# Shaping a minibinder against a Mor activator domain protein

An exposed strand edge needs backbone hydrogen bonds, the nonpolar side chains beside it need cover, and nearby charges need partners or water. This site on a Mor transcription activator domain-containing protein asks an 89-residue minibinder to supply all of that at once. Every structure here is computed, and every gain, loss or unchanged result is an estimate rather than a measurement.

Target sequence: MIYKNGRDVLPPSLLKELQKYVQGELVYIPKPSDRRASWGEVSGTRKLLAERNEEIYRFFTSGWTIMDLEKKYHLSGESIRKIIVKTR

Starting binder: GPDDRDQLIIINAKSDEGLELGMDRIEAGEPFAEDMSEEEAIAQLPPENQATVRAILAVIRRWGLEPEISVMTMEDDDGNPVSLSRITV

The predicted pose of the binder on its target:
């Protein structure tokens, strides 16, 4: 089993494209996610949401599609679009 | 930190045993070669794997990421080549 260490993954569309070139096995080890959020030590729901929204924006500008973000964050496409516009 | 980046590791092997060897090395945390330029790392790979790795790096760059590559090579018990290409992004 491929071990995954966090929740912040590269865009699924990117991984799918890379798979076309791989003739063996591709192992993906995600960077550790924000450990504070995953350990329940983070205070303030507002801060968590702002950090999530900044992260969503960065993934979008890095090439993630709205559909990729919907799947990653379990948000509707409308919600993702609103976050991108508001966070810019 | 240097370990805060995503890693993509490509295992090139000609057998399931070679793939398992590569997976075992990843799980064991084996160090990859250091202080190697991209061209030096790619040159360590068999020629047929070099084109594939170059294409993968080009795709990653097209997505706006700045990949770095390091390579580990080994042989399975039958002498067949096994290579790992670690791309950090």

The binder's first strand pairs with the target's, joining the backbones of binder Q7, I9 and I11 to target I29, V27 and E25. Its third helix lies against target L14, E17, L18 and Y21. Each design mutates the current lead, the best binder so far, which is initially the starting sequence.

## The paired strand and its flanks

The first design is D6→E/E27→D. Binder D6, in the loop before the strand, rests against target L10, Y28 and P30 and hydrogen-bonds to Y28 and the K31 backbone. E27, in the binder's first helix, has no consistent partner. The modelled interaction gets weaker, and no reliable complex emerges. Both mutations preserve charge, so side-chain reach may matter, though either could be responsible.

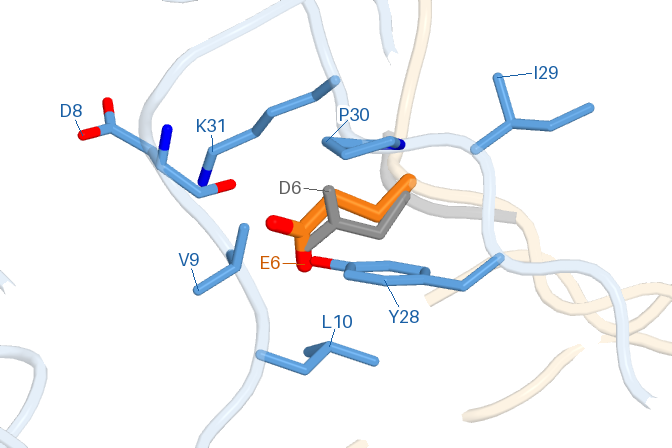
D6→E overlaid on the earlier pose near target L10, Y28 and P30, with the old side chain gray, the new one orange and target residues blue. Throughout, dashed lines are the polar contacts of just the one model drawn; only those that persist from model to model count as bonds in the text.

E27→G/I56→M changes that same glutamate along with a third-helix isoleucine that touches target L18 and Y21. This design is predicted to bind much more weakly, and its placement is uncertain. Glycine may loosen the first helix, or flexible methionine may fit less well than isoleucine.

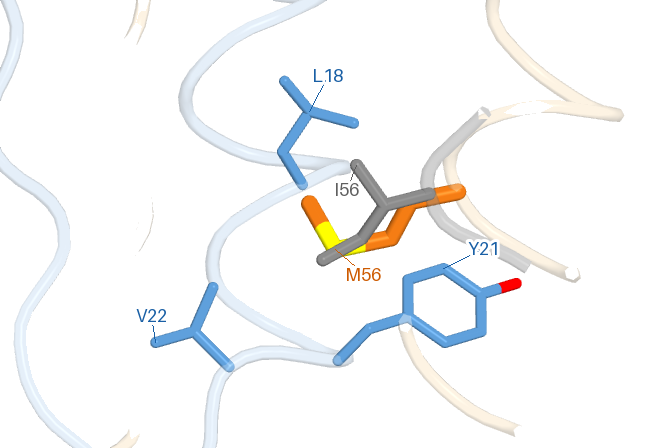
I56→M overlaid on the earlier pose, beside target L18, Y21 and V22.

N12→F replaces a strand asparagine that only grazes target G24. Predicted binding weakens. There is no dependable structure to explain why, although a bulky ring may be hard to accommodate at this end of the strand.

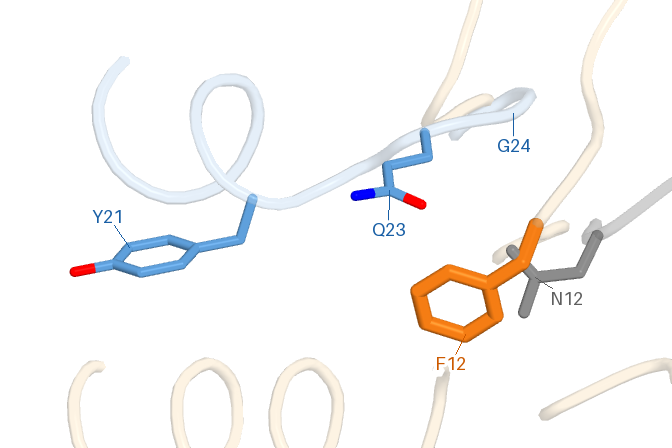
N12→F superimposed on the earlier pose, near target Y21, Q23 and G24.

Also on the strand is L8→M/I10→Y. Binder L8 nestles among target L10, L26 and Y28, while binder I10 brushes target V22, E25 and L26. The modelled interaction becomes much weaker, with no trustworthy docking. Reshaping these side chains may disturb the packing that supports strand pairing.

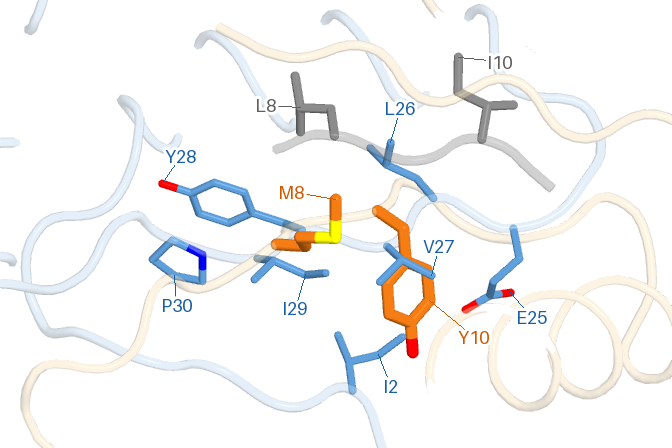
L8→M/I10→Y overlaid on the earlier pose, along target E25 through P30.

I26→V/V89→K alters a first-helix contact with target V27 and the binder's terminal contact with target L10. The pair is predicted to bind more weakly and cannot be placed with confidence. Trimming one nonpolar side chain and making the other charged could each cost hydrophobic contact.

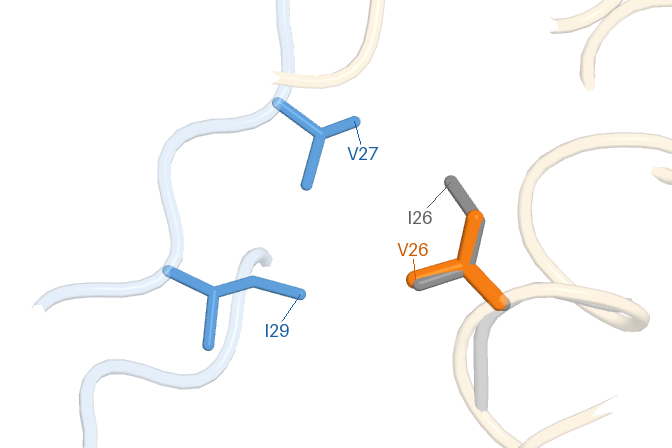
I26→V superimposed on the earlier pose, beside target V27 and I29.

D6→P removes the aspartate that touches target L10, Y28 and P30 and hydrogen-bonds to Y28 and the K31 backbone. The modelled interaction gets much stronger, and this becomes the current lead. Proline lies against target L10 and P30. Elsewhere, binder D4 gains a hydrogen bond to target S33, binder Q7 meets target P32, and binder L19 reaches target L49. The ring probably holds the loop in a useful shape while offering a nonpolar surface, outweighing the lost hydrogen bonds.

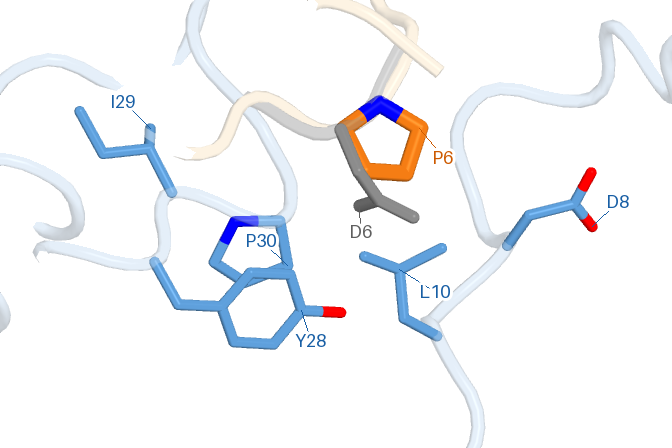
D6→P near target L10, Y28 and P30, with the old binder overlaid on the new pose.

## The helical faces

With P6 carried forward, S15→I changes a loop serine that skims target L75 and S79. Predicted binding is weaker. Isoleucine contacts target S79 and K82, but its neighbours rearrange: binder K14 loses its backbone pairing with target S76 and bonds to S79, while binder D16 loses its own backbone bond to that serine. The branched side chain seems to disrupt a polar network worth more than the added packing.

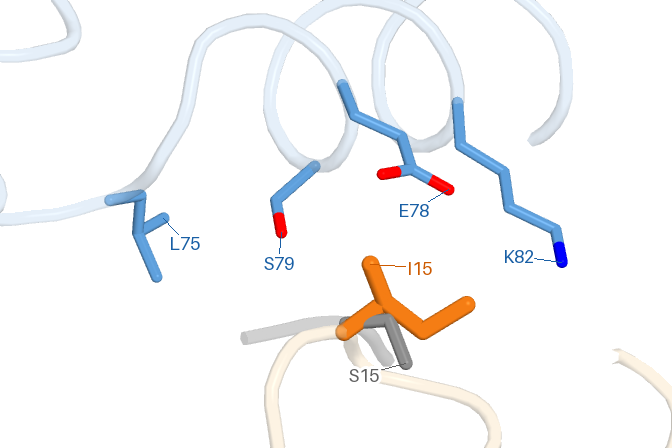
S15→I beside target L75, S79 and K82.

Next comes E27→W. In the current lead, binder E27 forms a salt bridge with target R46, touches W39 and V42, and hydrogen-bonds through its backbone to target R35 and W39. The modelled interaction weakens sharply. Tryptophan keeps the R35 bond and W39 packing, but the salt bridge disappears, and target V42 loses contact with binder positions 23, 26 and 27. A large neutral ring apparently suits this basic surface poorly.

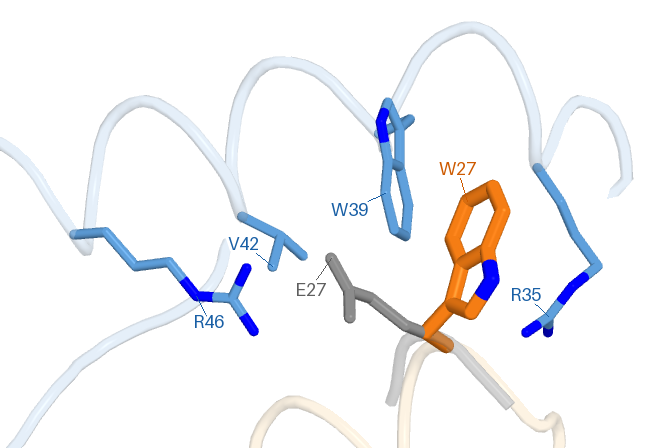
E27→W among target R35, W39, V42 and R46.

P6→I/I11→H changes both ends of the strand region: the proline against target L10 and P30, and the isoleucine whose backbone pairs with target E25. Much weaker binding is predicted, without a reliable pose. Lost loop rigidity and a more polar strand residue are both plausible causes.

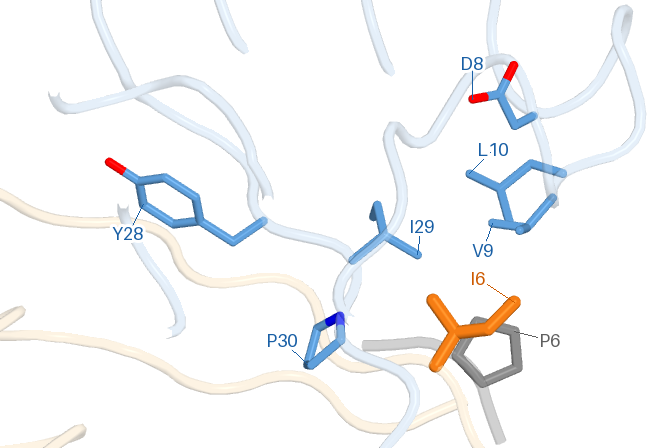
P6→I near target L10, Y28 and P30.

On the third helix, V59→L enlarges a residue lying against target E17, L18 and Y21. The modelled interaction gets weaker. Leucine keeps those contacts and adds target L14, but target E17 loses its salt bridge to binder R62 and its hydrogen bond to binder W63. The extra bulk probably nudges these polar partners out of alignment.

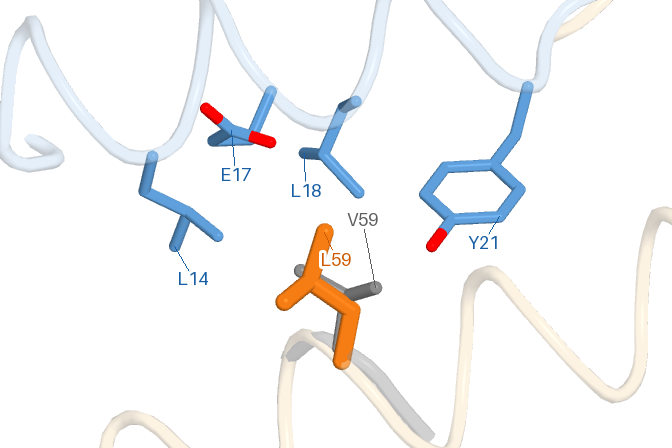
V59→L against target L14, E17, L18 and Y21.

M23→L/W63→Y involves both helical faces. Binder M23 touches target V42, T45, R46 and L49, while binder W63 covers target P11, S13 and L14 and hydrogen-bonds to E17. The design is predicted to bind more tightly and becomes the current lead, with both mutations carried forward. Leucine retains all but the L49 contact, and tyrosine sits on target P11 and L14 while hydrogen-bonding to S13. A less flexible aliphatic chain or a smaller ring may fit better, but neither can be credited alone.

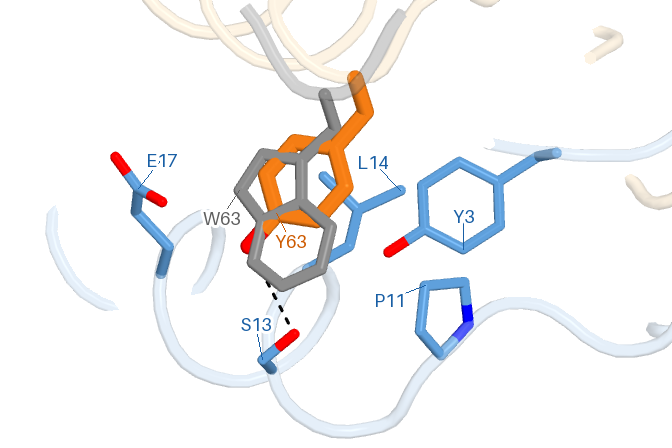
W63→Y near target P11, S13, L14 and E17.

## The loops and the rim

R5→Y/K14→H replaces two basic loop residues. Binder R5 touches target G6, and the backbone of binder K14 hydrogen-bonds to target S76. Predicted binding falls steeply. Tyrosine merely brushes target P32, and histidine target S79. The S76 bonds vanish, as do the links from binder D4, P6 and Q7 to target S33, P30 and P32, respectively, suggesting that both loops sit less securely.

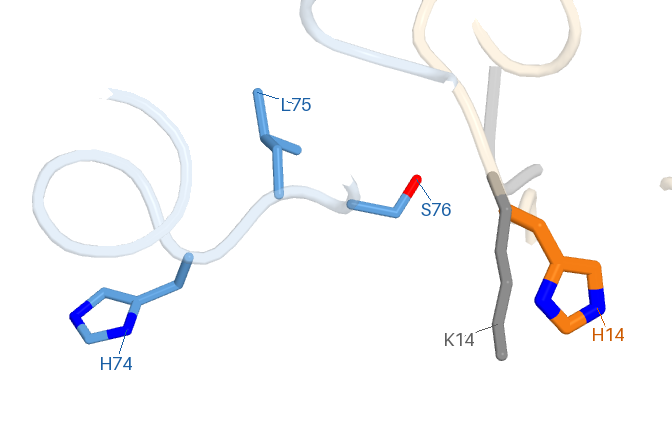
K14→H beside target H74, L75 and S76.

In P6→Q/T52→L, the outgoing proline contacts target G6, D8, L10 and P30, and the third-helix threonine rests on target Y21. The modelled interaction is far weaker, and the binder shifts. Glutamine hydrogen-bonds to the target P30 backbone and leucine reaches target E25, but binder Q7 no longer pairs with target I29, and binder D4 releases target K31 and S33. The new contacts apparently cannot compensate for a frayed strand pairing.

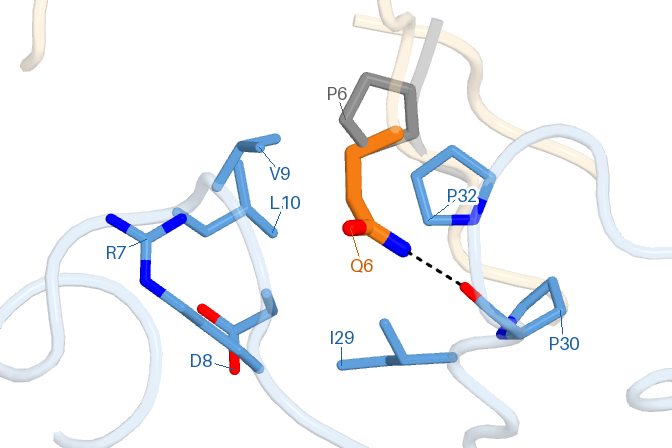
P6→Q near target V9, L10, I29 and P30.

Y63→L removes the ring that covers target P11 and L14, along with its hydrogen bond to S13. Predicted binding is essentially unchanged, and the current lead keeps tyrosine. Leucine only grazes target V9, L10 and L14. Binder V59 and I60 lose some helix packing while binder P6 and I10 gain contacts around the strand, so the changes may offset one another.

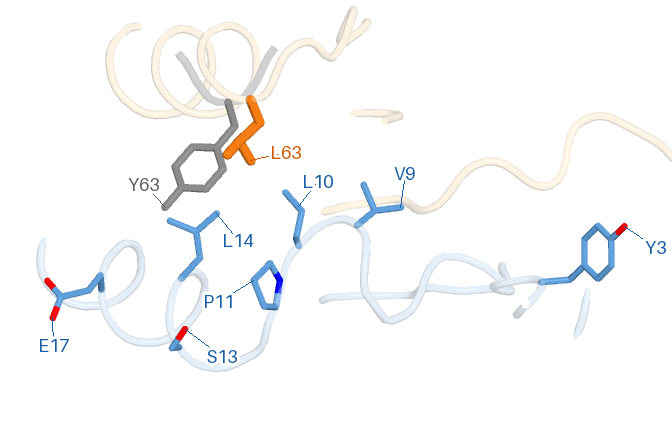
Y63→L near target V9, L10, P11, S13 and L14.

## The first helix and the edges of the site

I11→T/D16→Q changes the strand residue paired with target E25 and an aspartate early in the first helix. That aspartate forms a salt bridge with target R52, hydrogen-bonds to N53, touches I83 and bonds through its backbone to S79. The design is predicted to bind much more weakly. Threonine preserves the strand pairing, and glutamine still hydrogen-bonds to target R52, but the salt bridge and N53 bond are gone. Lost charge is a likely cause, though threonine may contribute.

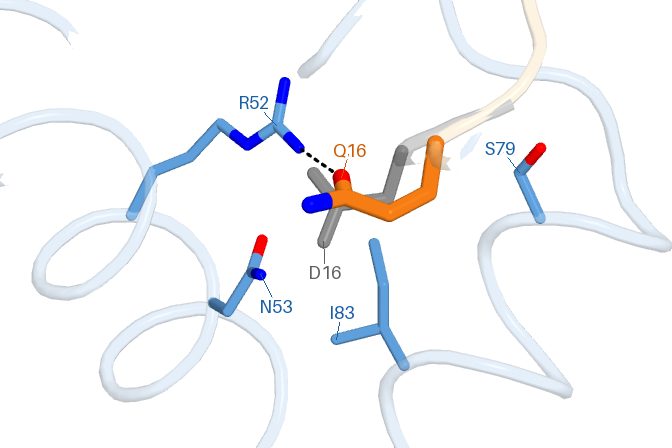
D16→Q among target R52, N53, S79 and I83.

L19→S shortens a first-helix leucine that spans target G24, E25 and L49. The modelled interaction gets much weaker, leaving no convincing arrangement of the complex. Leucine probably fills the space between the target's strand and helix, which a small polar serine cannot do.

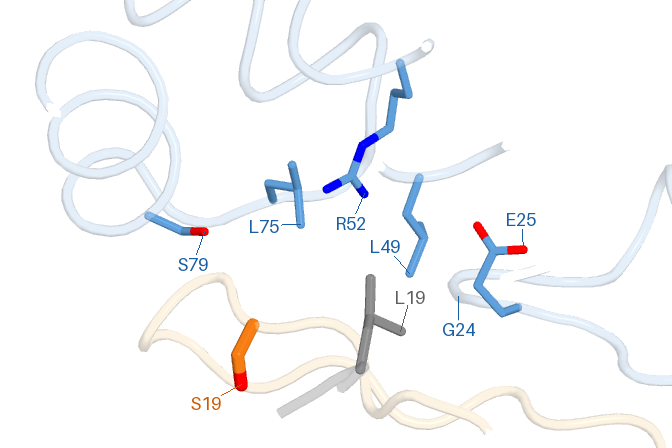
L19→S overlaid on the earlier pose, near target G24, E25 and L49.

P6→Y/I11→Y puts aromatic rings in place of the proline against target G6, D8, L10 and P30 and the isoleucine paired with target E25. Predicted binding is far weaker, and the geometry is unresolved. Crowding or a less constrained loop could account for it.

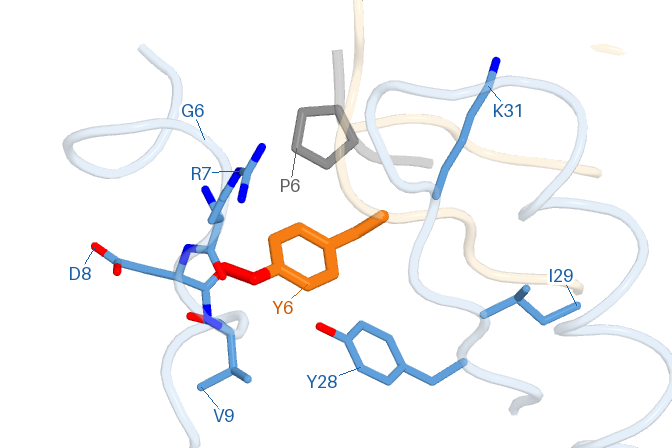
P6→Y near target G6, D8, Y28 and I29.

Y63→F keeps the ring that lies on target P11 and L14 but deletes the hydroxyl bonded to S13. The modelled interaction stays about the same, so the current lead stands. Phenylalanine touches target S13 and L14, and binder R62 loses its salt bridge with target E17. Together with the leucine result, this suggests that the hydroxyl is dispensable.

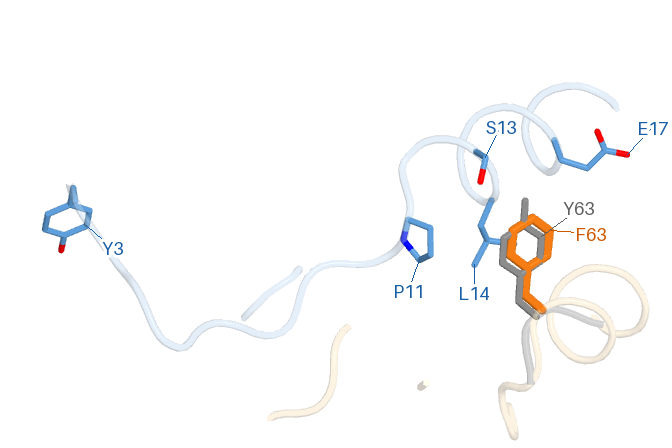
Y63→F beside target P11, S13, L14 and E17.

## The whole interface

The best design overall carries D6→P/M23→L/W63→Y and is predicted to bind much more tightly than the start.

Final binder: GPDDRPQLIIINAKSDEGLELGLDRIEAGEPFAEDMSEEEAIAQLPPENQATVRAILAVIRRYGLEPEISVMTMEDDDGNPVSLSRITV

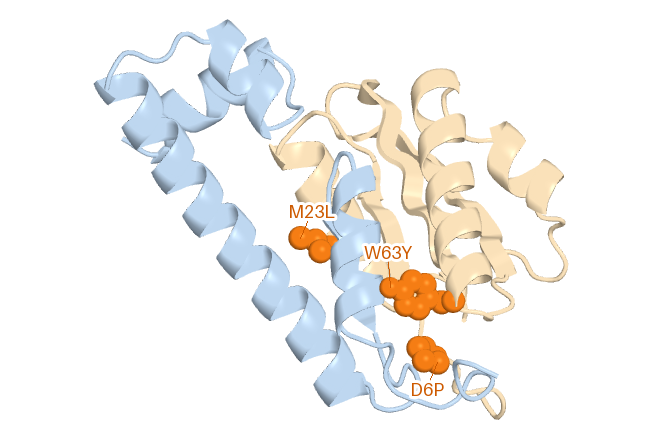
The final complex, with the target pale blue, the binder pale orange and side chains that differ from the start as orange spheres.

The predictions favor a binder that pairs the backbones of Q7, I9 and I11 with the target's strand and sets L8 among target L10, L26 and Y28. Proline at binder position 6 is the clearest individual preference, probably because it shapes the approach to that strand.

On the binder's first helix, they favor aliphatic residues at 19, 23 and 26, with the most direct evidence for L19. Acids surround this patch: binder D16 meets target R52, and binder E20, D24 and E27 meet target R46. On the third helix, binder I56, V59 and I60 cover the surface around target L18. Valine is preferred to leucine at 59, whereas tyrosine, phenylalanine and leucine serve about equally at 63.

The predictions argue against added bulk at binder positions 12, 15 and 59, a small polar residue at 19, and a large neutral ring at 27. Extra packing is generally a poor trade here when it displaces backbone hydrogen bonds or charge pairs.